Reshaping a nanobody against a HicA-like toxin

The target was a HicA-like toxin, or possibly one domain of it, from a family known in bacterial toxin-antitoxin systems. The site was a helical surface together with the strands beside it.

The target sequence: MPKRTEVIKKIEKAAKAHHMSFTIKRRGSNHDIYTLDGLMVPVGRHVEFTQRYAETVYKECETKLGKGWWR

The starting nanobody: QVQLQESGGGLVQAGGSLTLSCAVSGLTSDDGSMGWFRQAPGKEREFVAAISLALGVTYYTDSVKGRFTISRDNAKNTVFLQMNSLKPEDTAVYYCAAAENVLFSEIHRRDKYNYWGQGTQVTVSS

The two are predicted to dock like this:
């Protein structure tokens, strides 16, 4: 099961490669809202995600990072 | 096949409250969203509120923030819209909608919703 930190790190690395920022916008009780160069990306607060959930988060980033970027 | 049925509409005085319900059947995906749109006479159908089933988060149009709350009963597969502090400009036909594969960034987009109810009239008198 992917760890939350691994998911965030993967997005951060890809964002840097595209000259974009990936930073926290708002912390919440069940999820955090990150911004990826203006795109809101909700990320759950669990230590580990199901593979399906992690892929959903990656797909949220596709308009900025490219279709399929996470494969 | 996915079926959506709204209930709970009616006539209410300004400042009042109303709860809309949407019974959902046939939706097997947990990757989509469910939401509410509304259409006033002579206007386009506009986004009100939605819940991302995949991410478990809610999103509201600015004009209803703090007054409306969307929620879901997972056991009954029912979506609710609690409407408080109602104003005459909230008068519209309210539609329940579902999308099977919608991103949170697109959760407000009408063209992403594949399934729609018939609508329920909400009328707010001054």
């Amino acid at each position: 099961m992917p760890k939350r930190t691994e998911v965030i790190k993967k997005i951060e690395k890809a964002a840097k490669a595209h000259h974009m920022s990936f930073t926290i916008k708002r912390r919440g009780s069940n999820h955090d809202i990150y911004t990826l160069d203006g795109l809101m990306v909700p990320v759950g607060r669990h230590v580990e995600f199901t593979q399906r959930y992690a892929e959903t988060v990656y797909k949220e980033c596709e308009t900025k990072l490219g279709k399929g970027w996470w494969r | 096949q996915v079926q959506l049925q709204e209930s709970g509409g009616g006539l209410v005085q300004a400042g009042g409250s109303l709860t809309l319900s949407c019974a959902v059947s046939g939706l097997t995906s947990d990757d989509g969203s469910m939401g509410w749109f509304r259409q006033a006479p002579g206007k386009e159908r506009e986004f009100v509120a939605a819940i991302s089933l995949a991410l478990g988060v809610t999103y509201y149009t600015d004009s209803v923030k703090g007054r409306f709350t969307i929620s879901r009963d997972n056991a009954k597969n029912t979506v609710f819209l609690q409407m408080n502090s109602l104003k005459p400009e909230d008068t519209a036909v309210y539609y329940c909608a579902a999308a099977e594969n919608v991103l949170f960034s697109e959760i407000h987009r009408r063209d992403k919703y594949n399934y729609w109810g018939q609508g329920t009239q909400v009328t707010v008198s001054s």

Every structure and binding outcome here was computed, and none was measured. Residues are numbered sequentially along each chain, without an antibody scheme.

At the outset, CDR1 offered two aspartates to the target's Arg52, CDR2 lay across helix and strands, and CDR3 met the target's Pro42 and Glu60. Each step made swaps in the best binder so far, the parent sequence.

The Val57Ala variant, modelled with the target, was seemingly a stronger binder. This CDR2 position touched the target's His31 and Pro42 before and after, so a methyl group apparently filled the space more comfortably than branched valine. The binder's Phe104 also reached the target's Ile33, although its Lys65 came near the like-charged target Arg26. Ala57 was carried forward.

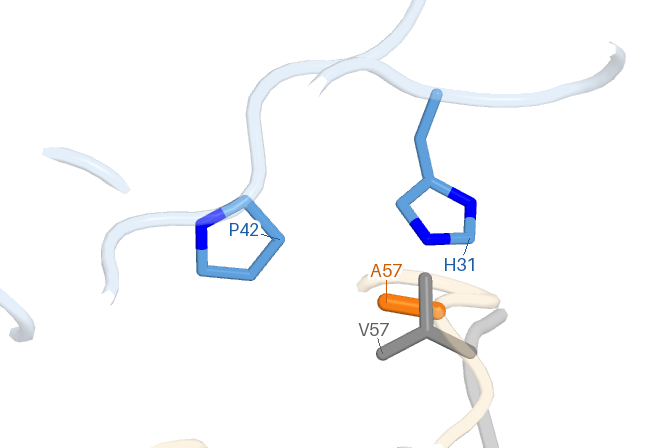
Val57Ala beside the target's His31 and Pro42, with the old side chain gray, the new one orange and target residues blue. Each close-up shows one of several predicted models, with close polar atoms joined by dashes; a bond that most other predictions lack is treated as absent in the text.

Honestly, the Ala54Ile mutant looked like an improvement in predicted binding. In CDR2, alanine had only grazed the target's Tyr53 and Thr56, whereas isoleucine rested against both and against Arg52, probably burying more helical surface. The like-charge pairing disappeared, as did the binder's Phe104 contacts with target Ile33 and Met40. Ile54 stayed.

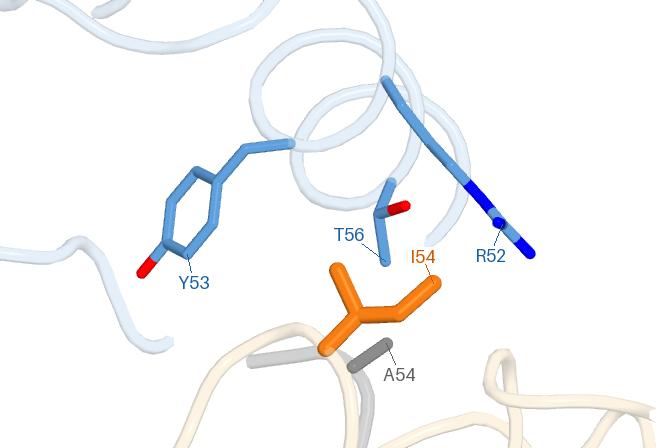
Ala54Ile with the target's Arg52, Tyr53 and Thr56.

Once Ser52His was introduced, the nanobody became a tighter binder in the model. This CDR2 serine had made no lasting contact, and histidine merely brushed the target's Thr56 and Glu60. The binder's Leu55 gained contact with target Val57, so the benefit may have been indirect. His52 joined the parent sequence.

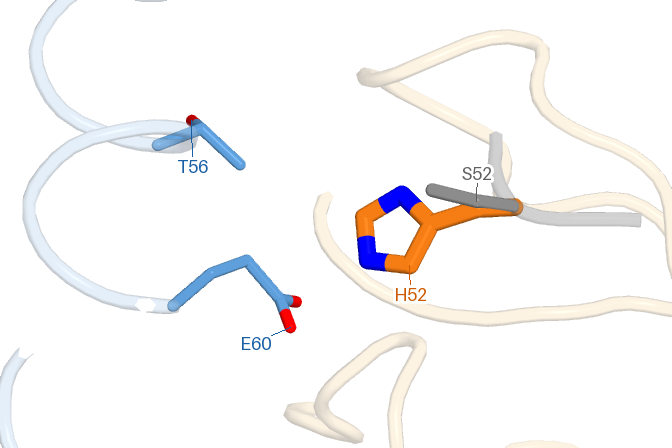
Ser52His with the target's Thr56 and Glu60.

Asp30Ser yielded a binder predicted to be equivalent to the parent sequence. Serine gave up the CDR1 salt bridge to the target's Arg52, and the binder's Leu55 lost a backbone hydrogen bond to target His31. Neither seemed essential here, but Asp30 remained.

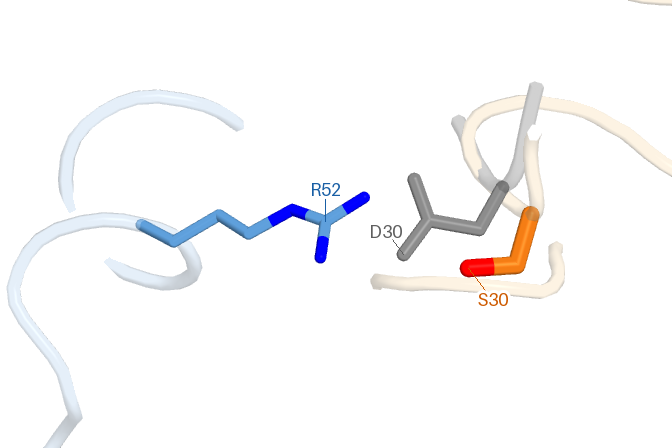
Asp30Ser with the target's Arg52.

With Leu103Ile, computed affinity roughly matched the parent sequence. Both isomers leaned on the target's Glu60 from CDR3. Next door, the binder's Phe104 gained packing on target Ile33 and Met40, and its Ser105 hydrogen-bonded to the Met40 backbone. These additions brought no evident benefit, and leucine stayed.

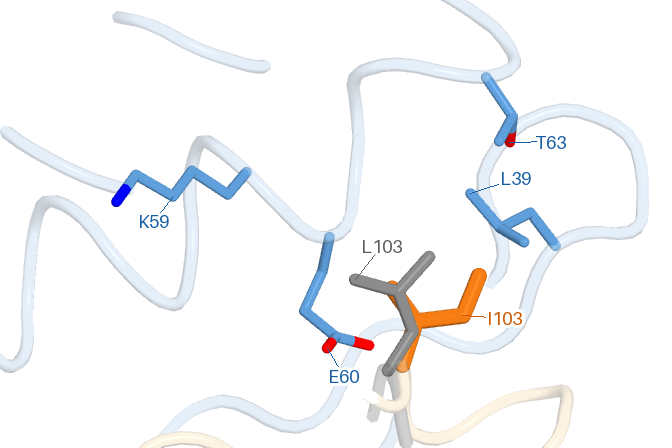
Leu103Ile among the target's Leu39, Lys59, Glu60 and Thr63.

The His52Asn + Gly56Gln + Phe104Met variant was, as modelled, a far weaker binder and was dropped. Asparagine lost histidine's light touch on the helix, while glutamine, like glycine, only skimmed the target's His31. Methionine kept the contact with target Pro42 and the backbone bond to Glu60, and the binder's Tyr59 left target Met40. These modest changes hardly explained the fall, and no single swap could be blamed.

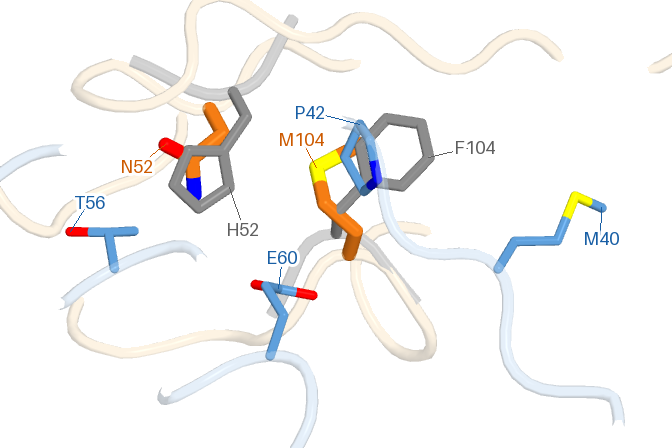
Phe104Met and His52Asn with the target's Met40, Pro42, Thr56 and Glu60.

Asp30Glu + Ile54Leu + Leu55Gln looked like a big step backward in the predictions, with no reliable docking, and was discarded. In the parent sequence, Leu55 nestled among the target's Pro42, Tyr53, Thr56, Val57 and Glu60, with backbone bonds to His31 and Tyr53. Burying a polar amide there was plausibly costly, although the other two swaps may have contributed.

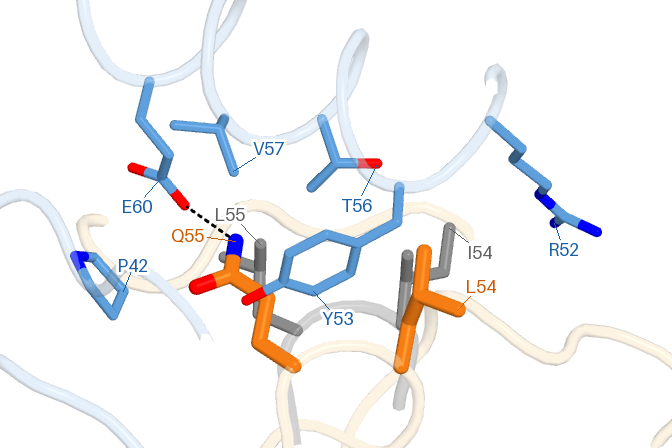
Leu55Gln and Ile54Leu with the target's Pro42, Arg52, Tyr53, Thr56, Val57 and Glu60.

Once Leu53Gly was introduced, predicted binding became neither tighter nor weaker. Neither residue at this CDR2 position held on to the target. The salt bridge to the target's Arg52 simply passed from the binder's Asp30 to its Asp31, and the parent sequence stood.

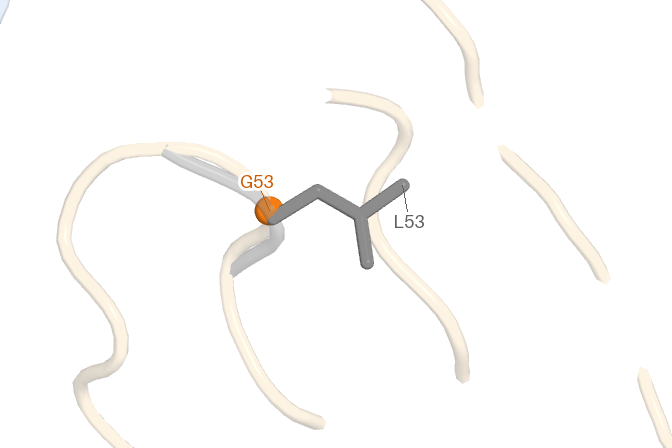
Leu53Gly, with no target residue close enough to be drawn.

Gly56Ala yielded a binder expected to perform like the parent sequence, and was not adopted. Both residues sat at the fringe of the target's His31, suggesting room for a methyl group but little use for it. The binder's Phe104 gained target Ile33, while its Leu55 lost the backbone bond to His31.

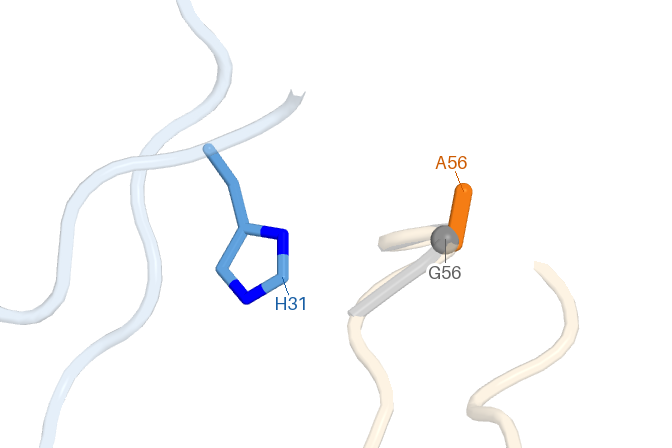
Gly56Ala with the target's His31.

With Met34Val + Leu53Gly + Phe104Trp, computed affinity increased. Binder positions 34 and 53 made no sustained contact before or after. Tryptophan kept phenylalanine's hold on the target's Pro42 and Glu60 and spread onto Ile33 and Met40, nonpolar strand residues suited to a broad ring. The binder's Asp31 gained a salt bridge to target Arg52 and its Ser105 a hydrogen bond to Glu60, while its Tyr59 left Met40. Tryptophan was the likeliest contributor, but it was never tested alone. All three swaps were carried forward.

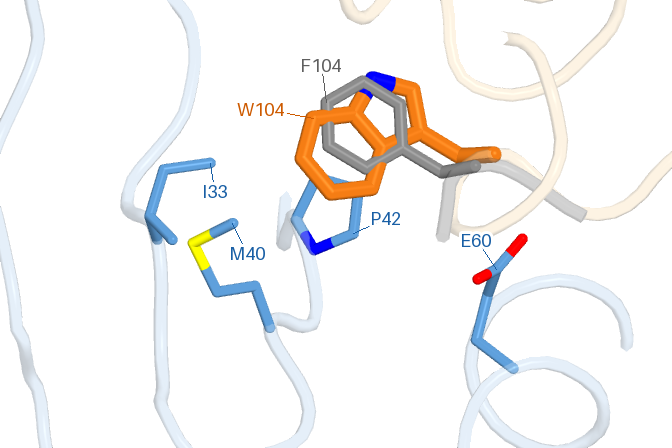
Phe104Trp with the target's Ile33, Met40, Pro42 and Glu60.

The Ala57Gly variant, modelled in the complex, was seemingly a much weaker binder. Without the methyl group, packing on the target's Pro42 vanished, His31 was scarcely reached, and the binder's Leu55 lost its backbone bond to His31. Glycine may also have loosened the loop. With valine apparently too large and glycine too small, alanine stayed.

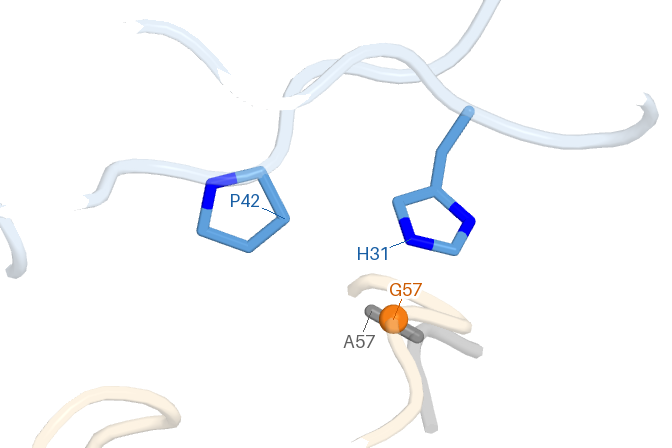
Ala57Gly with the target's His31 and Pro42.

Honestly, the Asp30Asn mutant looked like a wash in the predictions. The neutral amide lost the salt bridge to the target's Arg52 and found no other partner. As with serine, this charge seemed dispensable, perhaps because exposed ion pairs compete with water. The parent sequence was unchanged.

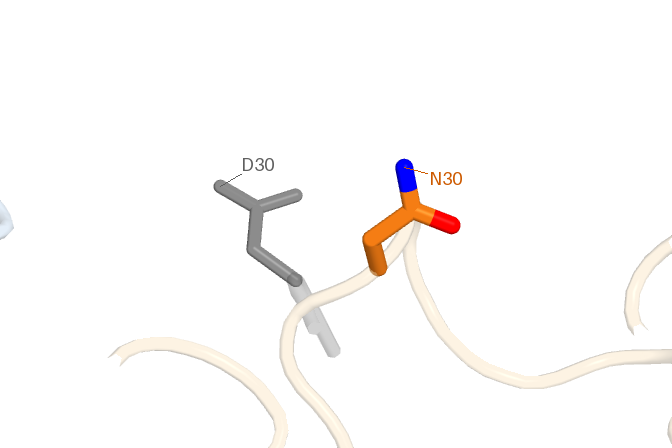
Asp30Asn, with the old binder laid onto the new pose and no target residue near enough to be drawn.

Once Asp30Leu + Leu55Trp + Ala57Val was introduced, predicted binding became far weaker, and the model could not place the binder with confidence. Two larger side chains now had to fit where the binder's Leu55 had met the target helix and its Ala57 had met His31 and Pro42. Crowding seemed likelier than the lost salt bridge as the cause, though neither was isolated. The set was abandoned.

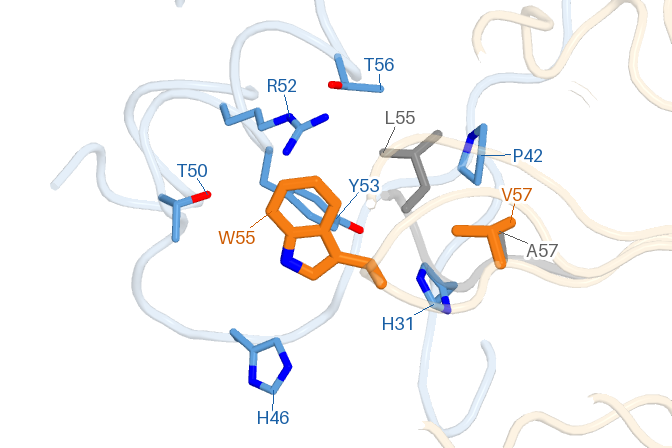
Leu55Trp and Ala57Val laid onto the earlier pose, near the target's His31, Pro42, Tyr53 and Thr56.

Ser105Ile yielded a binder on a par with the parent sequence in the model. This CDR3 position kept its backbone bond to the target's Glu60, but traded the side-chain hydrogen bond for packing on target Leu39 and Met40. The exchange apparently balanced out, and serine remained.

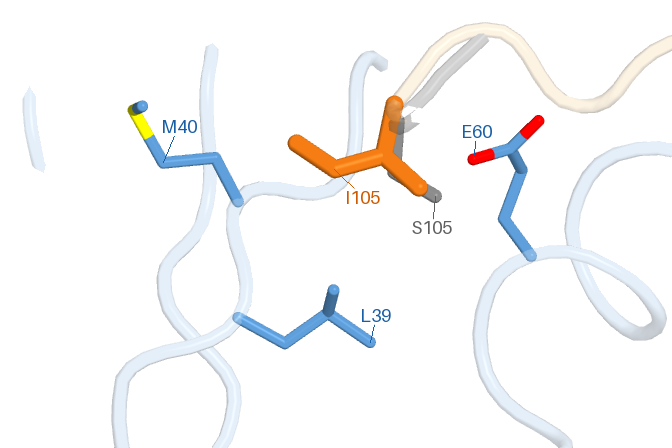
Ser105Ile with the target's Leu39, Met40 and Glu60.

With Leu55Arg + Gly56Asp + Ala57Met, computed affinity decreased sharply, and no trustworthy pose emerged. The swaps put two charges and extra bulk into the CDR2 stretch that had fitted between the target's His31, Pro42 and helix. Any of them could have spoiled that fit, and none was kept.

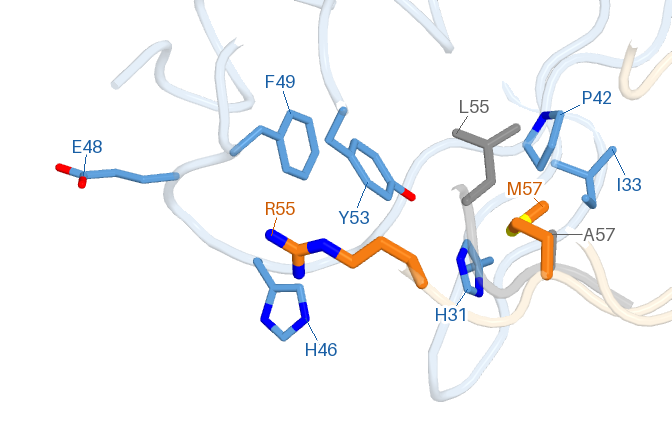
Leu55Arg and Ala57Met laid onto the earlier pose, near the target's His31, Ile33, Pro42 and Tyr53.

The Leu55Tyr variant was seemingly a far weaker binder in the modelled complex, and was rejected. The pose shifted, and tyrosine lay against the target's Gly44, His46, Phe49 and Tyr53, leaving Thr56 and Glu60. The binder's Ile54 lost target Arg52 and Tyr53, and its Asp30 lost the salt bridge. New contacts from binder Asn101 to target Arg52 and binder Leu103 to target Thr56 did not compensate. The ring probably could not fit leucine's place.

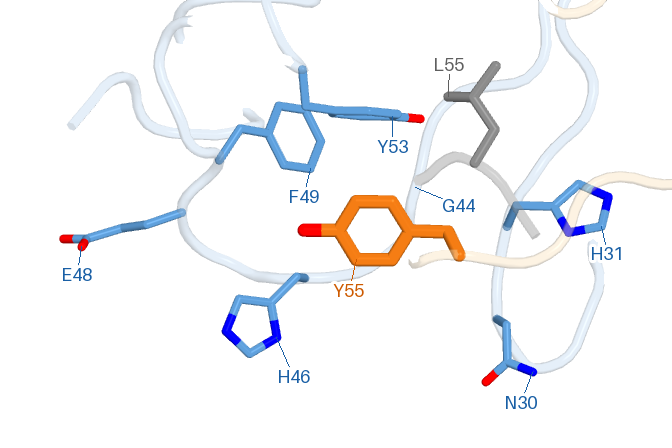
Leu55Tyr with the old binder laid onto the new pose, near the target's Gly44, His46, Phe49 and Tyr53.

Honestly, the Ile54Arg mutant looked like a major setback in predicted binding, with no convincing placement. Isoleucine had covered the target's Arg52, Tyr53 and Thr56. Arginine would replace that compact nonpolar contact with a positive charge beside another, a plausible reason for the loss. Ile54 was retained.

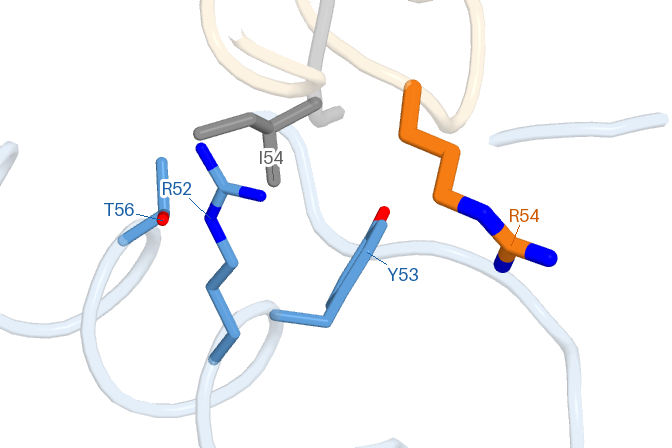
Ile54Arg laid onto the earlier pose, with the target's Arg52, Tyr53 and Thr56.

The best design overall therefore carried Met34Val + Ser52His + Leu53Gly + Ala54Ile + Val57Ala + Phe104Trp. It was predicted to bind far better than the starting nanobody, with a confidently modelled interface.

Its sequence: QVQLQESGGGLVQAGGSLTLSCAVSGLTSDDGSVGWFRQAPGKEREFVAAIHGILGATYYTDSVKGRFTISRDNAKNTVFLQMNSLKPEDTAVYYCAAAENVLWSEIHRRDKYNYWGQGTQVTVSS

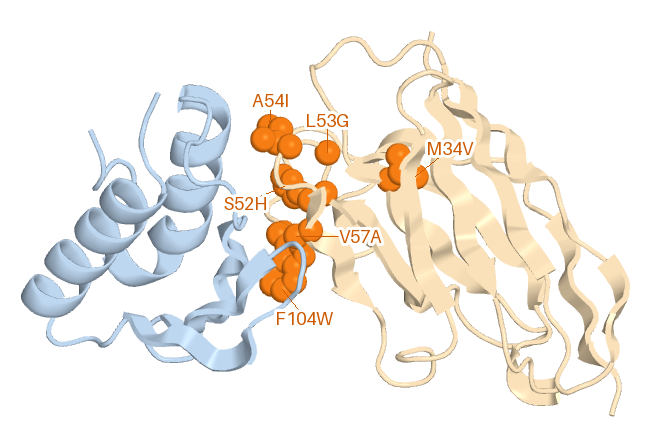
The whole final complex, with the target pale blue, the binder pale orange and side chains that differ from the start as orange spheres.

For this target, the predictions favored a closely fitted, nonpolar CDR2. That meant isoleucine at binder position 54 against the target's Arg52, Tyr53 and Thr56, leucine at 55 along the helix, and alanine at 57 against His31 and Pro42. Histidine was preferred to serine at binder position 52, despite little direct contact.

In CDR3, the favored design laid tryptophan at 104 over the target's Ile33, Met40 and Pro42, with backbone bonds from 104 and 105 to target Glu60. Binder position 103 accepted leucine or isoleucine, 105 accepted serine or isoleucine, and the charge at 30 was optional. What the predictions warned against most clearly was arginine at 54, tyrosine at 55 and glycine at 57, along with combinations that brought polar, charged or bulky side chains into that stretch of CDR2.